The target is the DUF424 domain-containing protein, and the binder is an antibody Fv with a heavy chain (H:) and a light chain (L:), each numbered sequentially.

Target sequence: MAALVNGTTKTLSGSDPMPELLLNERDTAKGRLVSVCDADVLGEEFERGEVSLSIDPAFYDGPTADPQAVLDSLVRCDVANLVGNRAVGLAVEQGLVREESVLEFDGTRHAQLLRM

Starting design: VH: QVQLQESGPGLVKPSETLSLTCTVSGGFDISIAYSWGWIRQPPGKGLEWIGSIYYRRRILYNPSLKSRVTISVDTSKNQFSLKMNSMTAADTAVYYCARLLVLGPGMKARNPDSVKDYWGQGTLVTVSS VL: QSALTQPPSVSGAPGQRVAISCTGSSANIGIGGGVHWYQQLPRTAPKLLIYGNNKRPSGVPDRFSGSQSGTSASLVITGLQPEDEADYFCQSITIDSFRIVFGTGTKVTVL

In silico complex, binder last:
Amino acid sequence: MAALVNGTTKTLSGSDPMPELLLNERDTAKGRLVSVCDADVLGEEFERGEVSLSIDPAFYDGPTADPQAVLDSLVRCDVANLVGNRAVGLAVEQGLVREESVLEFDGTRHAQLLRM
Amino acid sequence: QVQLQESGPGLVKPSETLSLTCTVSGGFDISIAYSWGWIRQPPGKGLEWIGSIYYRRRILYNPSLKSRVTISVDTSKNQFSLKMNSMTAADTAVYYCARLLVLGPGMKARNPDSVKDYWGQGTLVTVSS
Amino acid sequence: QSALTQPPSVSGAPGQRVAISCTGSSANIGIGGGVHWYQQLPRTAPKLLIYGNNKRPSGVPDRFSGSQSGTSASLVITGLQPEDEADYFCQSITIDSFRIVFGTGTKVTVL
């Protein structure tokens, strides 16, 4: 599966550190909404075919959080939006998001976590 | 040019299972931007989404119908299907299959000229003894 | 899941302006990808008219426009034409799952 990072057959650079994770938590009328974003994709725009994905700071900016804090938040949320190869990869690795539910853009990944 | 066509029985007895098939010609690609789904419309009433197939074959259902609905896909035949159990008179409706634009948070179409939904012509299903 | 609320009908004379409201909640409007609008001519399938609150697919006249504010959206038809007589449905997705929600529908009558 390493060969499928961000939807292509690319190998992660051995010299690049993994990006920090940003964690945004809020309460809404439908419950607790969590957004998790790799810091290096914030404010960027990515494309796949006929659509693009913009990583809006209003939805995704937040304090940095270590992976355990992110996982603790994800298990308590009602809905989560995840963007970035690290953020999505963490959720897939922990079984919170199925691989086939991941949306692959050129340069990043996006997934939702739903607790019904 | 993409075309969708519903096929299946027009009359179903109460308590029986409706089975409909949508055949797609001109391209059956399940992309990020579009879902392929079933929508129904009781005569003189509004549209009700039943369920859809999303990117990588994720299937989602209307929660009010989920307990009795199954959607399946066979890409080798360019078809997707609806089964709805325990039909009642309240289920009498025109049933459409469609490819619908789905944009999540932060998503937008890159080219307005390429944005297009596709619908079948609809098939009336009557539930009657 | 609740349908989005629309007025049952609106009417106008040719050349006039009509507006159709679409009212939802913080669970389905104002949360992301925008409200879509469909036109359903008599005895036909619906057809996408507006997407993403205010974008027109190719071939849709500019007399159709859309907007969204808070938990509501609006479709405006200016220069009303006889062929605009149809049912109009708004559509959104739910915050929690991308599940599709349609509005209750509005019949536009051209007098």

All the structures here are computed, and each change in binding is read from a structure prediction model's own score for the modelled interface, not from a measurement.

The first mutant is L:D96A, a change in the third light-chain loop that swaps an acidic side chain for a single methyl group. L:D96A appears to impair binding to the target, and the predicted loss is large. In the starting design, L:Asp96 packs against the target's Leu114. With alanine, the model no longer settles on a pose it trusts, so no new contacts can be read. Losing one modest contact hardly explains so large a drop, and the contacts offer no better reason. The starting design remains the best design so far.

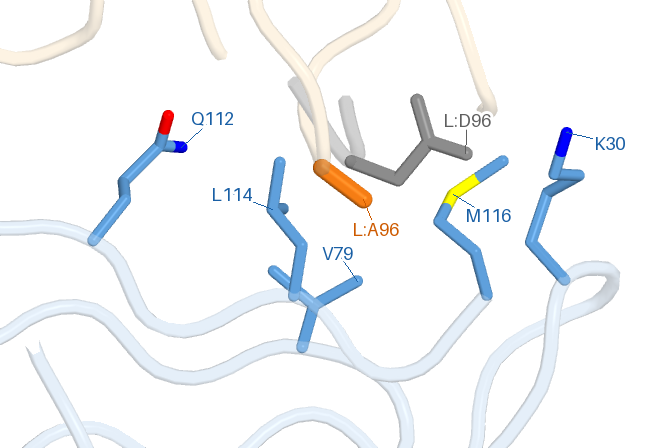
L:D96A, with the variant laid onto the earlier design's pose: old side chain gray, new one orange, and target residues in blue, including Lys30, Val79, Gln112 and Leu114. Dashes in these pictures mark polar contacts in a single prediction; the text counts only contacts that most of the models share.

The next mutant is H:Y34I, in the first heavy-chain loop, where an aromatic side chain with a hydroxyl becomes a branched aliphatic one. With H:Y34I, the predicted hold of the binder on the target loosens greatly. H:Tyr34 only grazes the target's Glu50 beforehand, and the variant again has no pose firm enough to read. So slight a contact does not account for the result, and the cause stays open. The change is not kept.

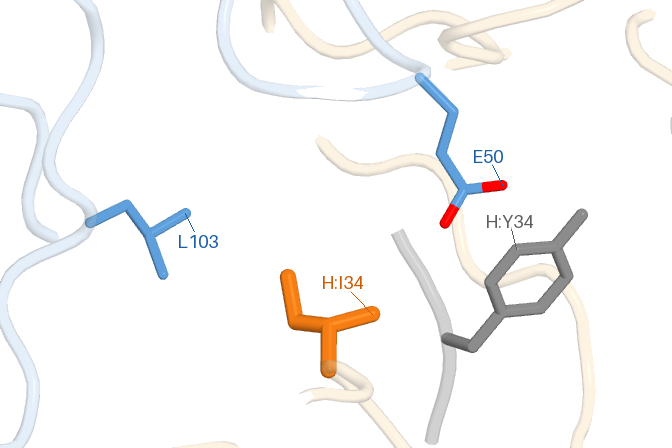
H:Y34I, with the variant laid onto the earlier design's pose, beside target residues Glu50 and Leu103.

H:M107F comes next, in the third heavy-chain loop, replacing a flexible thioether side chain with an aromatic ring. Predicted engagement of the target by the H:M107F variant intensifies, by a plain margin. H:Met107 packs on the target's Val51 and Phe105; H:Phe107 keeps both and adds Leu53, Leu103 and His110. Around it, H:Arg58 now packs on Leu114, H:Arg110 on Ser52 and L:Asp96 on Lys30, while H:Ile32 gives up Arg48 and Phe105, and H:Arg56 loses its hydrogen bond to the backbone of Glu99. A likely reason for the gain is that the ring covers more of a largely nonpolar patch. H:M107F is carried forward.

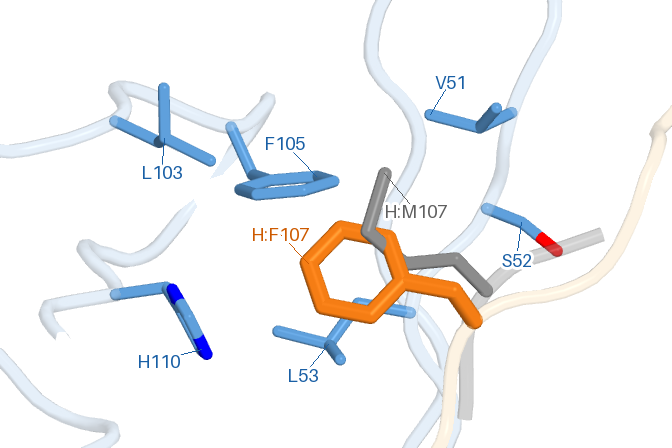
H:M107F, with target residues Val51, Leu53, Leu103, Phe105 and His110 among those drawn.

The following mutant is L:F98E, in the third light-chain loop, where a large nonpolar ring gives way to a negative charge. The L:F98E variant probably binds as strongly as the best design so far. L:Phe98 packs on the target's Gln112, and L:Glu98 makes no lasting contact with the target at all. The inference is that this one contact contributes little in this design. With nothing gained, the phenylalanine stays.

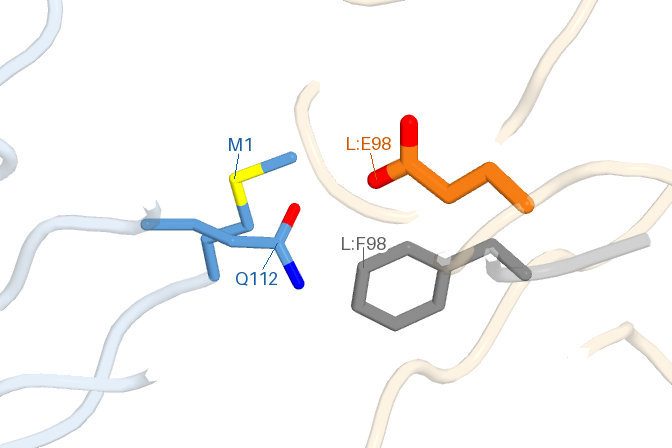
L:F98E, with target residues Met1 and Gln112.

L:T94D also falls in the third light-chain loop, and turns a small neutral side chain into an acidic one. Carrying L:T94D, the binder is predicted to bind better than the best design so far, by a plain margin. L:Thr94 has no steady contact with the target, whereas L:Asp94 forms a salt bridge with Lys30. Nearby, L:Asp96 gains a hydrogen bond to Thr28 and packs on it. Opposite charges attract, and the new pairing with Lys30 probably underlies the gain. L:T94D joins the design.

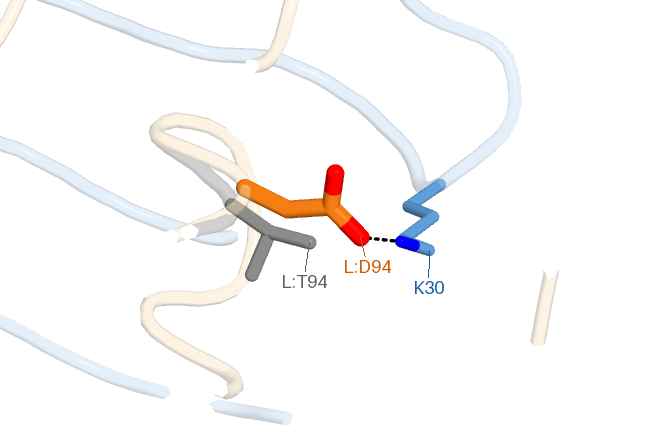
L:T94D, with the target's Lys30.

The next mutant pairs a change in the second heavy-chain loop with one in the third light-chain loop: H:L60G/L:D96R. Glycine removes a nonpolar side chain, and arginine reverses a charge. Carrying H:L60G/L:D96R, the binder forms a modelled interaction with the target that is much weaker than that of the best design so far. H:Leu60 has only a marginal contact with Leu114, which glycine loses. L:Asp96 has a hydrogen bond to Thr28 and packs on Thr28 and Lys30; L:Arg96 packs on Lys30 and Val79 instead. There are gains elsewhere: H:Arg56 hydrogen-bonds to the backbone of Val102, L:Ala27 packs on Lys30 and L:Ile31 on Leu33. H:Arg58, however, leaves Leu114. Setting arginine against the positively charged Lys30 may be part of the trouble, but the two changes cannot be separated. Neither is kept.

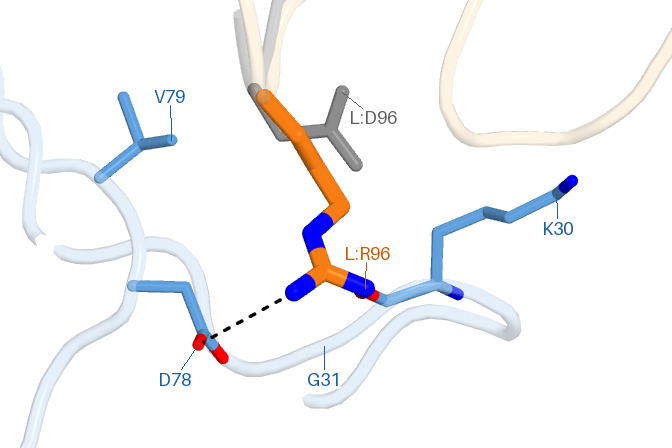
L:D96R, with the old binder laid onto the new pose, near target residues Lys30, Gly31, Asp78 and Val79.

H:R56D/L:D96A follows, reversing a charge in the second heavy-chain loop and bringing alanine back to light-chain position 96, now in a different background. H:R56D/L:D96A appears to improve binding to the target, a plain gain by prediction. H:Arg56 hydrogen-bonds to the backbone of Glu100 and packs on Ser101. H:Asp56 forms a salt bridge with Arg98, a hydrogen bond from its own backbone to the same residue, another hydrogen bond to Ser101, and packing on Glu100 and Ser101. H:Tyr55 now hydrogen-bonds to the backbone of Ser101 and packs on it, and L:Phe98 packs on Leu114. L:Ala96 keeps only its packing on Thr28. The new charge pairing with Arg98 is a plausible source of the gain, though the pair was not split. Both changes are carried forward.

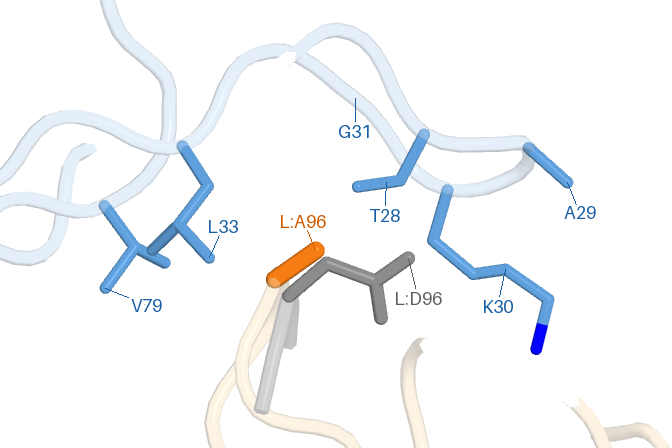
L:D96A, in the mutant that also carries H:R56D, with target residues Thr28, Lys30, Gly31 and Val79 among those drawn.

In the second heavy-chain loop, H:R57G strips away a long, charged side chain. With H:R57G, the predicted hold of the binder on the target is essentially unchanged. Neither H:Arg57 nor H:Gly57 has a steady contact with the target, which fits the result. H:Ser31 picks up a hydrogen bond to Glu50, without visible benefit. The arginine stays.

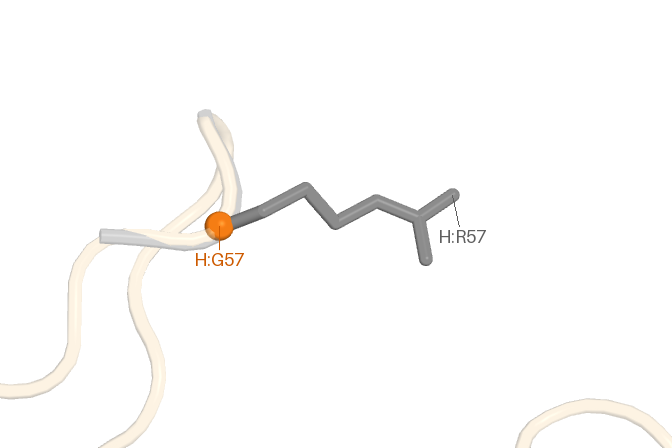
H:R57G, a position with no target residue close enough to be drawn.

The mutant H:L60A/H:F107G trims two nonpolar side chains, one in the second heavy-chain loop and one in the third. Predicted engagement of the target by the H:L60A/H:F107G variant wanes severely. Before the changes, H:Leu60 packs on Leu114, and H:Phe107 packs on Val51, Leu53, Leu103, Phe105 and His110. Afterwards the model offers no dependable pose. Glycine has no side chain with which to cover that patch, which probably matters here, but the share due to H:L60A is unknown. Both changes are dropped.

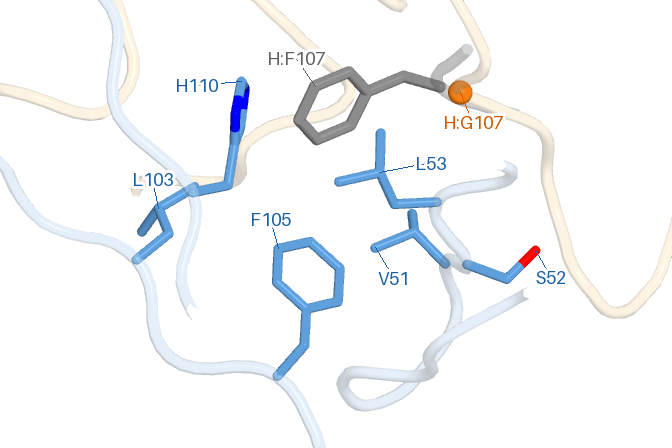
H:F107G, in the mutant that also carries H:L60A, with target residues Val51, Leu53, Leu103, Phe105 and His110 among those drawn.

H:G106N gives a side chain to a glycine in the third heavy-chain loop, one that is polar and of moderate size. The H:G106N variant probably binds much less strongly. The backbone hydrogen bonding between position 106 and Ser54 survives, and H:Asn106 adds packing on Ser54 and Tyr60. The losses lie in the second heavy-chain loop: H:Tyr55 gives up both its contacts with Ser101, and H:Asp56 its hydrogen bond to the same residue. Perhaps the added bulk disturbs the fit there. Glycine stays.

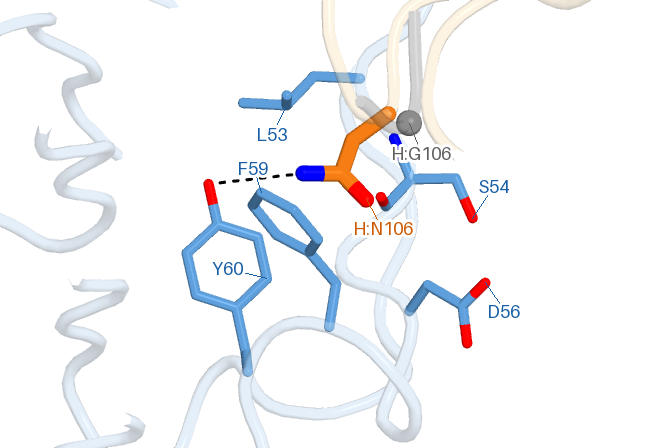
H:G106N, with target residues Ser54, Phe59 and Tyr60 among those drawn.

H:G106W/H:F107Y changes two neighbors in the third heavy-chain loop, placing a very large aromatic side chain at 106 and adding a hydroxyl to the ring at 107. Carrying H:G106W/H:F107Y, the binder is predicted to bind far worse than the best design so far. H:Trp106 keeps the backbone pairing with Ser54 and packs on Phe59, Tyr60, Asn81, His110 and Gln112. H:Tyr107 holds Leu53, Phe105 and His110, with a new hydrogen bond to His110, but loses Val51 and Leu103. More contacts at 106 do not bring a better prediction; bulk at that position may again be the cost, though H:F107Y could share the blame. The design stays as it was.

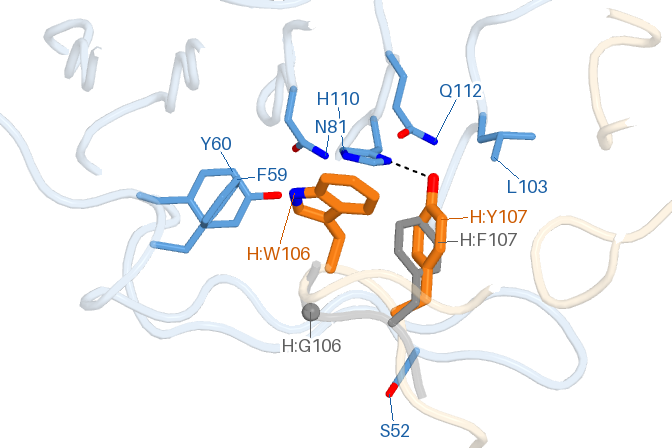
H:G106W/H:F107Y, with target residues Phe59, Tyr60, Asn81, His110 and Gln112 among those drawn.

The triple mutant H:R58M/H:G106Q/L:D94S removes a positive charge from the second heavy-chain loop, adds a polar side chain at 106 and replaces the light chain's acidic residue at 94 with a small neutral one. Carrying H:R58M/H:G106Q/L:D94S, the binder forms a modelled interaction with the target that is far weaker than that of the best design so far. Previously H:Arg58 packs on Leu114 while lying near the like-charged Arg98, H:Gly106 pairs with Ser54 through the backbone, and L:Asp94 bridges to Lys30. No trustworthy pose replaces these contacts. Serine cannot supply the lost negative charge, a probable handicap, but three changes at once leave the blame undivided. None is kept.

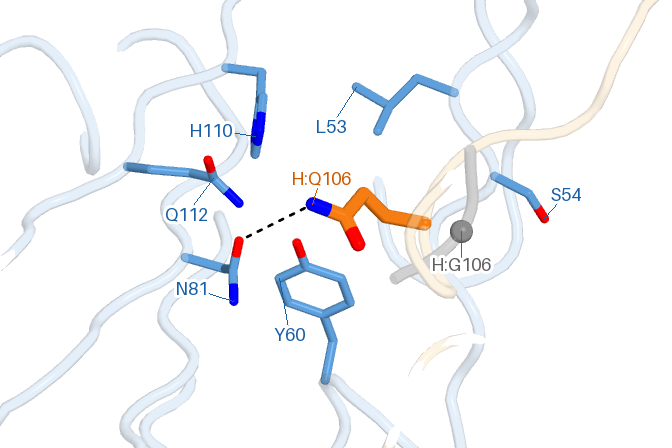
H:G106Q, in the mutant that also carries H:R58M and L:D94S, with target residues Ser54, Tyr60, His110 and Gln112 among those drawn.

H:Y55I, in the second heavy-chain loop, trades an aromatic side chain with a hydroxyl for an aliphatic one. H:Y55I appears to impair binding to the target, a plain predicted loss. H:Tyr55 packs on Ser101 and Leu103 and hydrogen-bonds to the backbone of Ser101; H:Ile55 retains only Leu103. H:Ile32 also loses Val51, and H:Asp56 now lies near the like-charged Glu100. Isoleucine has no polar group to replace the lost hydrogen bond, a likely reason for the drop. The tyrosine stays.

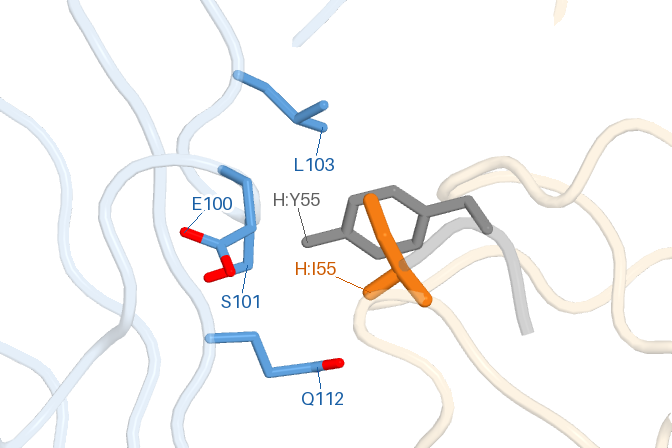
H:Y55I, with target residues Glu100, Ser101, Leu103 and Gln112.

L:D94G returns to the third light-chain loop and deletes the acidic side chain at 94. With L:D94G, the predicted hold of the binder on the target plainly loosens. L:Asp94 packs on Lys30 and forms a salt bridge with it; L:Gly94 has no steady contact with the target. Since nothing else is altered, the loss can be put down to this change, most likely through the missing charge pair. The aspartate stays.

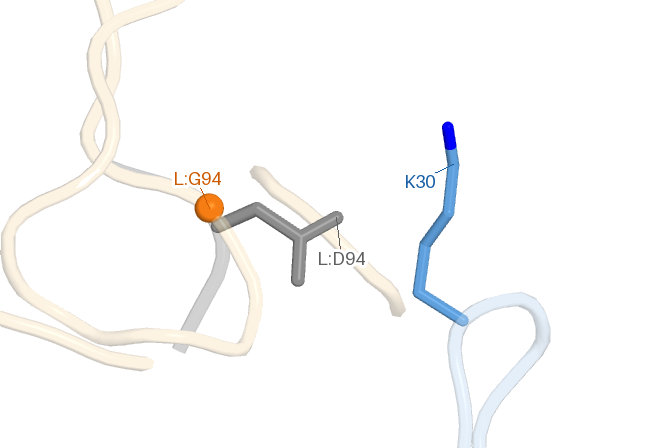
L:D94G, with the target's Lys30.

H:A109M/L:A27Y/L:A96V enlarges three alanines, in the third heavy-chain loop and the first and third light-chain loops. Predicted engagement of the target by the H:A109M/L:A27Y/L:A96V variant intensifies, by a plain margin. H:Ala109 scarcely meets Glu50, and H:Met109 packs on it. L:Ala27 has no steady contact, and L:Tyr27 packs on Lys30. L:Ala96 packs on Thr28 alone, while L:Val96 also reaches Lys30, Gly31 and Val79. Larger side chains bury more surface, which probably helps, but the changes are untested singly. All three are carried forward.

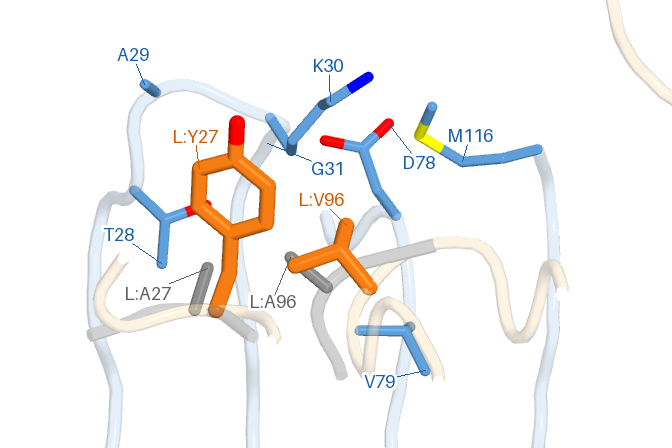
L:A27Y and L:A96V, in the mutant that also carries H:A109M, with target residues Thr28, Lys30, Gly31 and Val79 among those drawn.

This triple mutant is the best design overall, predicted to bind far better than the starting design. Relative to that start, it carries H:R56D, H:M107F, H:A109M, L:A27Y, L:T94D and L:D96V.

Final design: VH: QVQLQESGPGLVKPSETLSLTCTVSGGFDISIAYSWGWIRQPPGKGLEWIGSIYYDRRILYNPSLKSRVTISVDTSKNQFSLKMNSMTAADTAVYYCARLLVLGPGFKMRNPDSVKDYWGQGTLVTVSS VL: QSALTQPPSVSGAPGQRVAISCTGSSYNIGIGGGVHWYQQLPRTAPKLLIYGNNKRPSGVPDRFSGSQSGTSASLVITGLQPEDEADYFCQSIDIVSFRIVFGTGTKVTVL

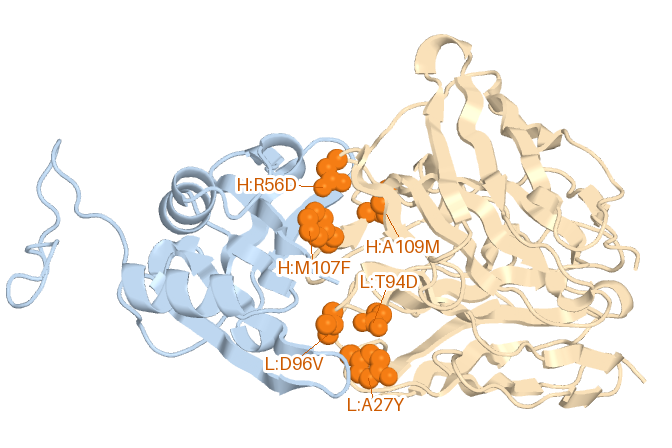
The whole final complex, with the target pale blue, the binder pale orange, and the side chains that differ from the start shown as orange spheres.

For this target, the predictions favor a broad aromatic side chain at H:107, set against Val51, Leu53, Leu103, Phe105 and His110. Phenylalanine beats methionine there when tested alone; glycine and tyrosine appear only in weaker mutants with a second change. Next to it, H:106 is best left as glycine, since asparagine alone is costly and tryptophan and glutamine fall in failed combinations. The target's positive charges call for acidic partners: L:Asp94 for Lys30, supported by two single changes, and H:Asp56 for Arg98, with more doubt because it arrived with another change. H:Tyr55 is worth keeping for its polar and nonpolar contacts with Ser101 and Leu103.

Light-chain position 96 depends on its surroundings. Alanine fails in the starting design but is accepted later, and valine belongs to the best design; arginine, near Lys30, appears only in a poor pair. Modest nonpolar bulk there, with tyrosine at L:27 and methionine at H:109, is favored as a set rather than proven piece by piece. H:Tyr34 should be left alone, even though its contacts do not say why. H:57 tolerates glycine, and L:98 tolerated glutamate in an earlier design, so neither looks like a promising place to seek large gains. What to avoid is bulk at H:106, loss of the ring at H:107 and loss of the negative charge at L:94.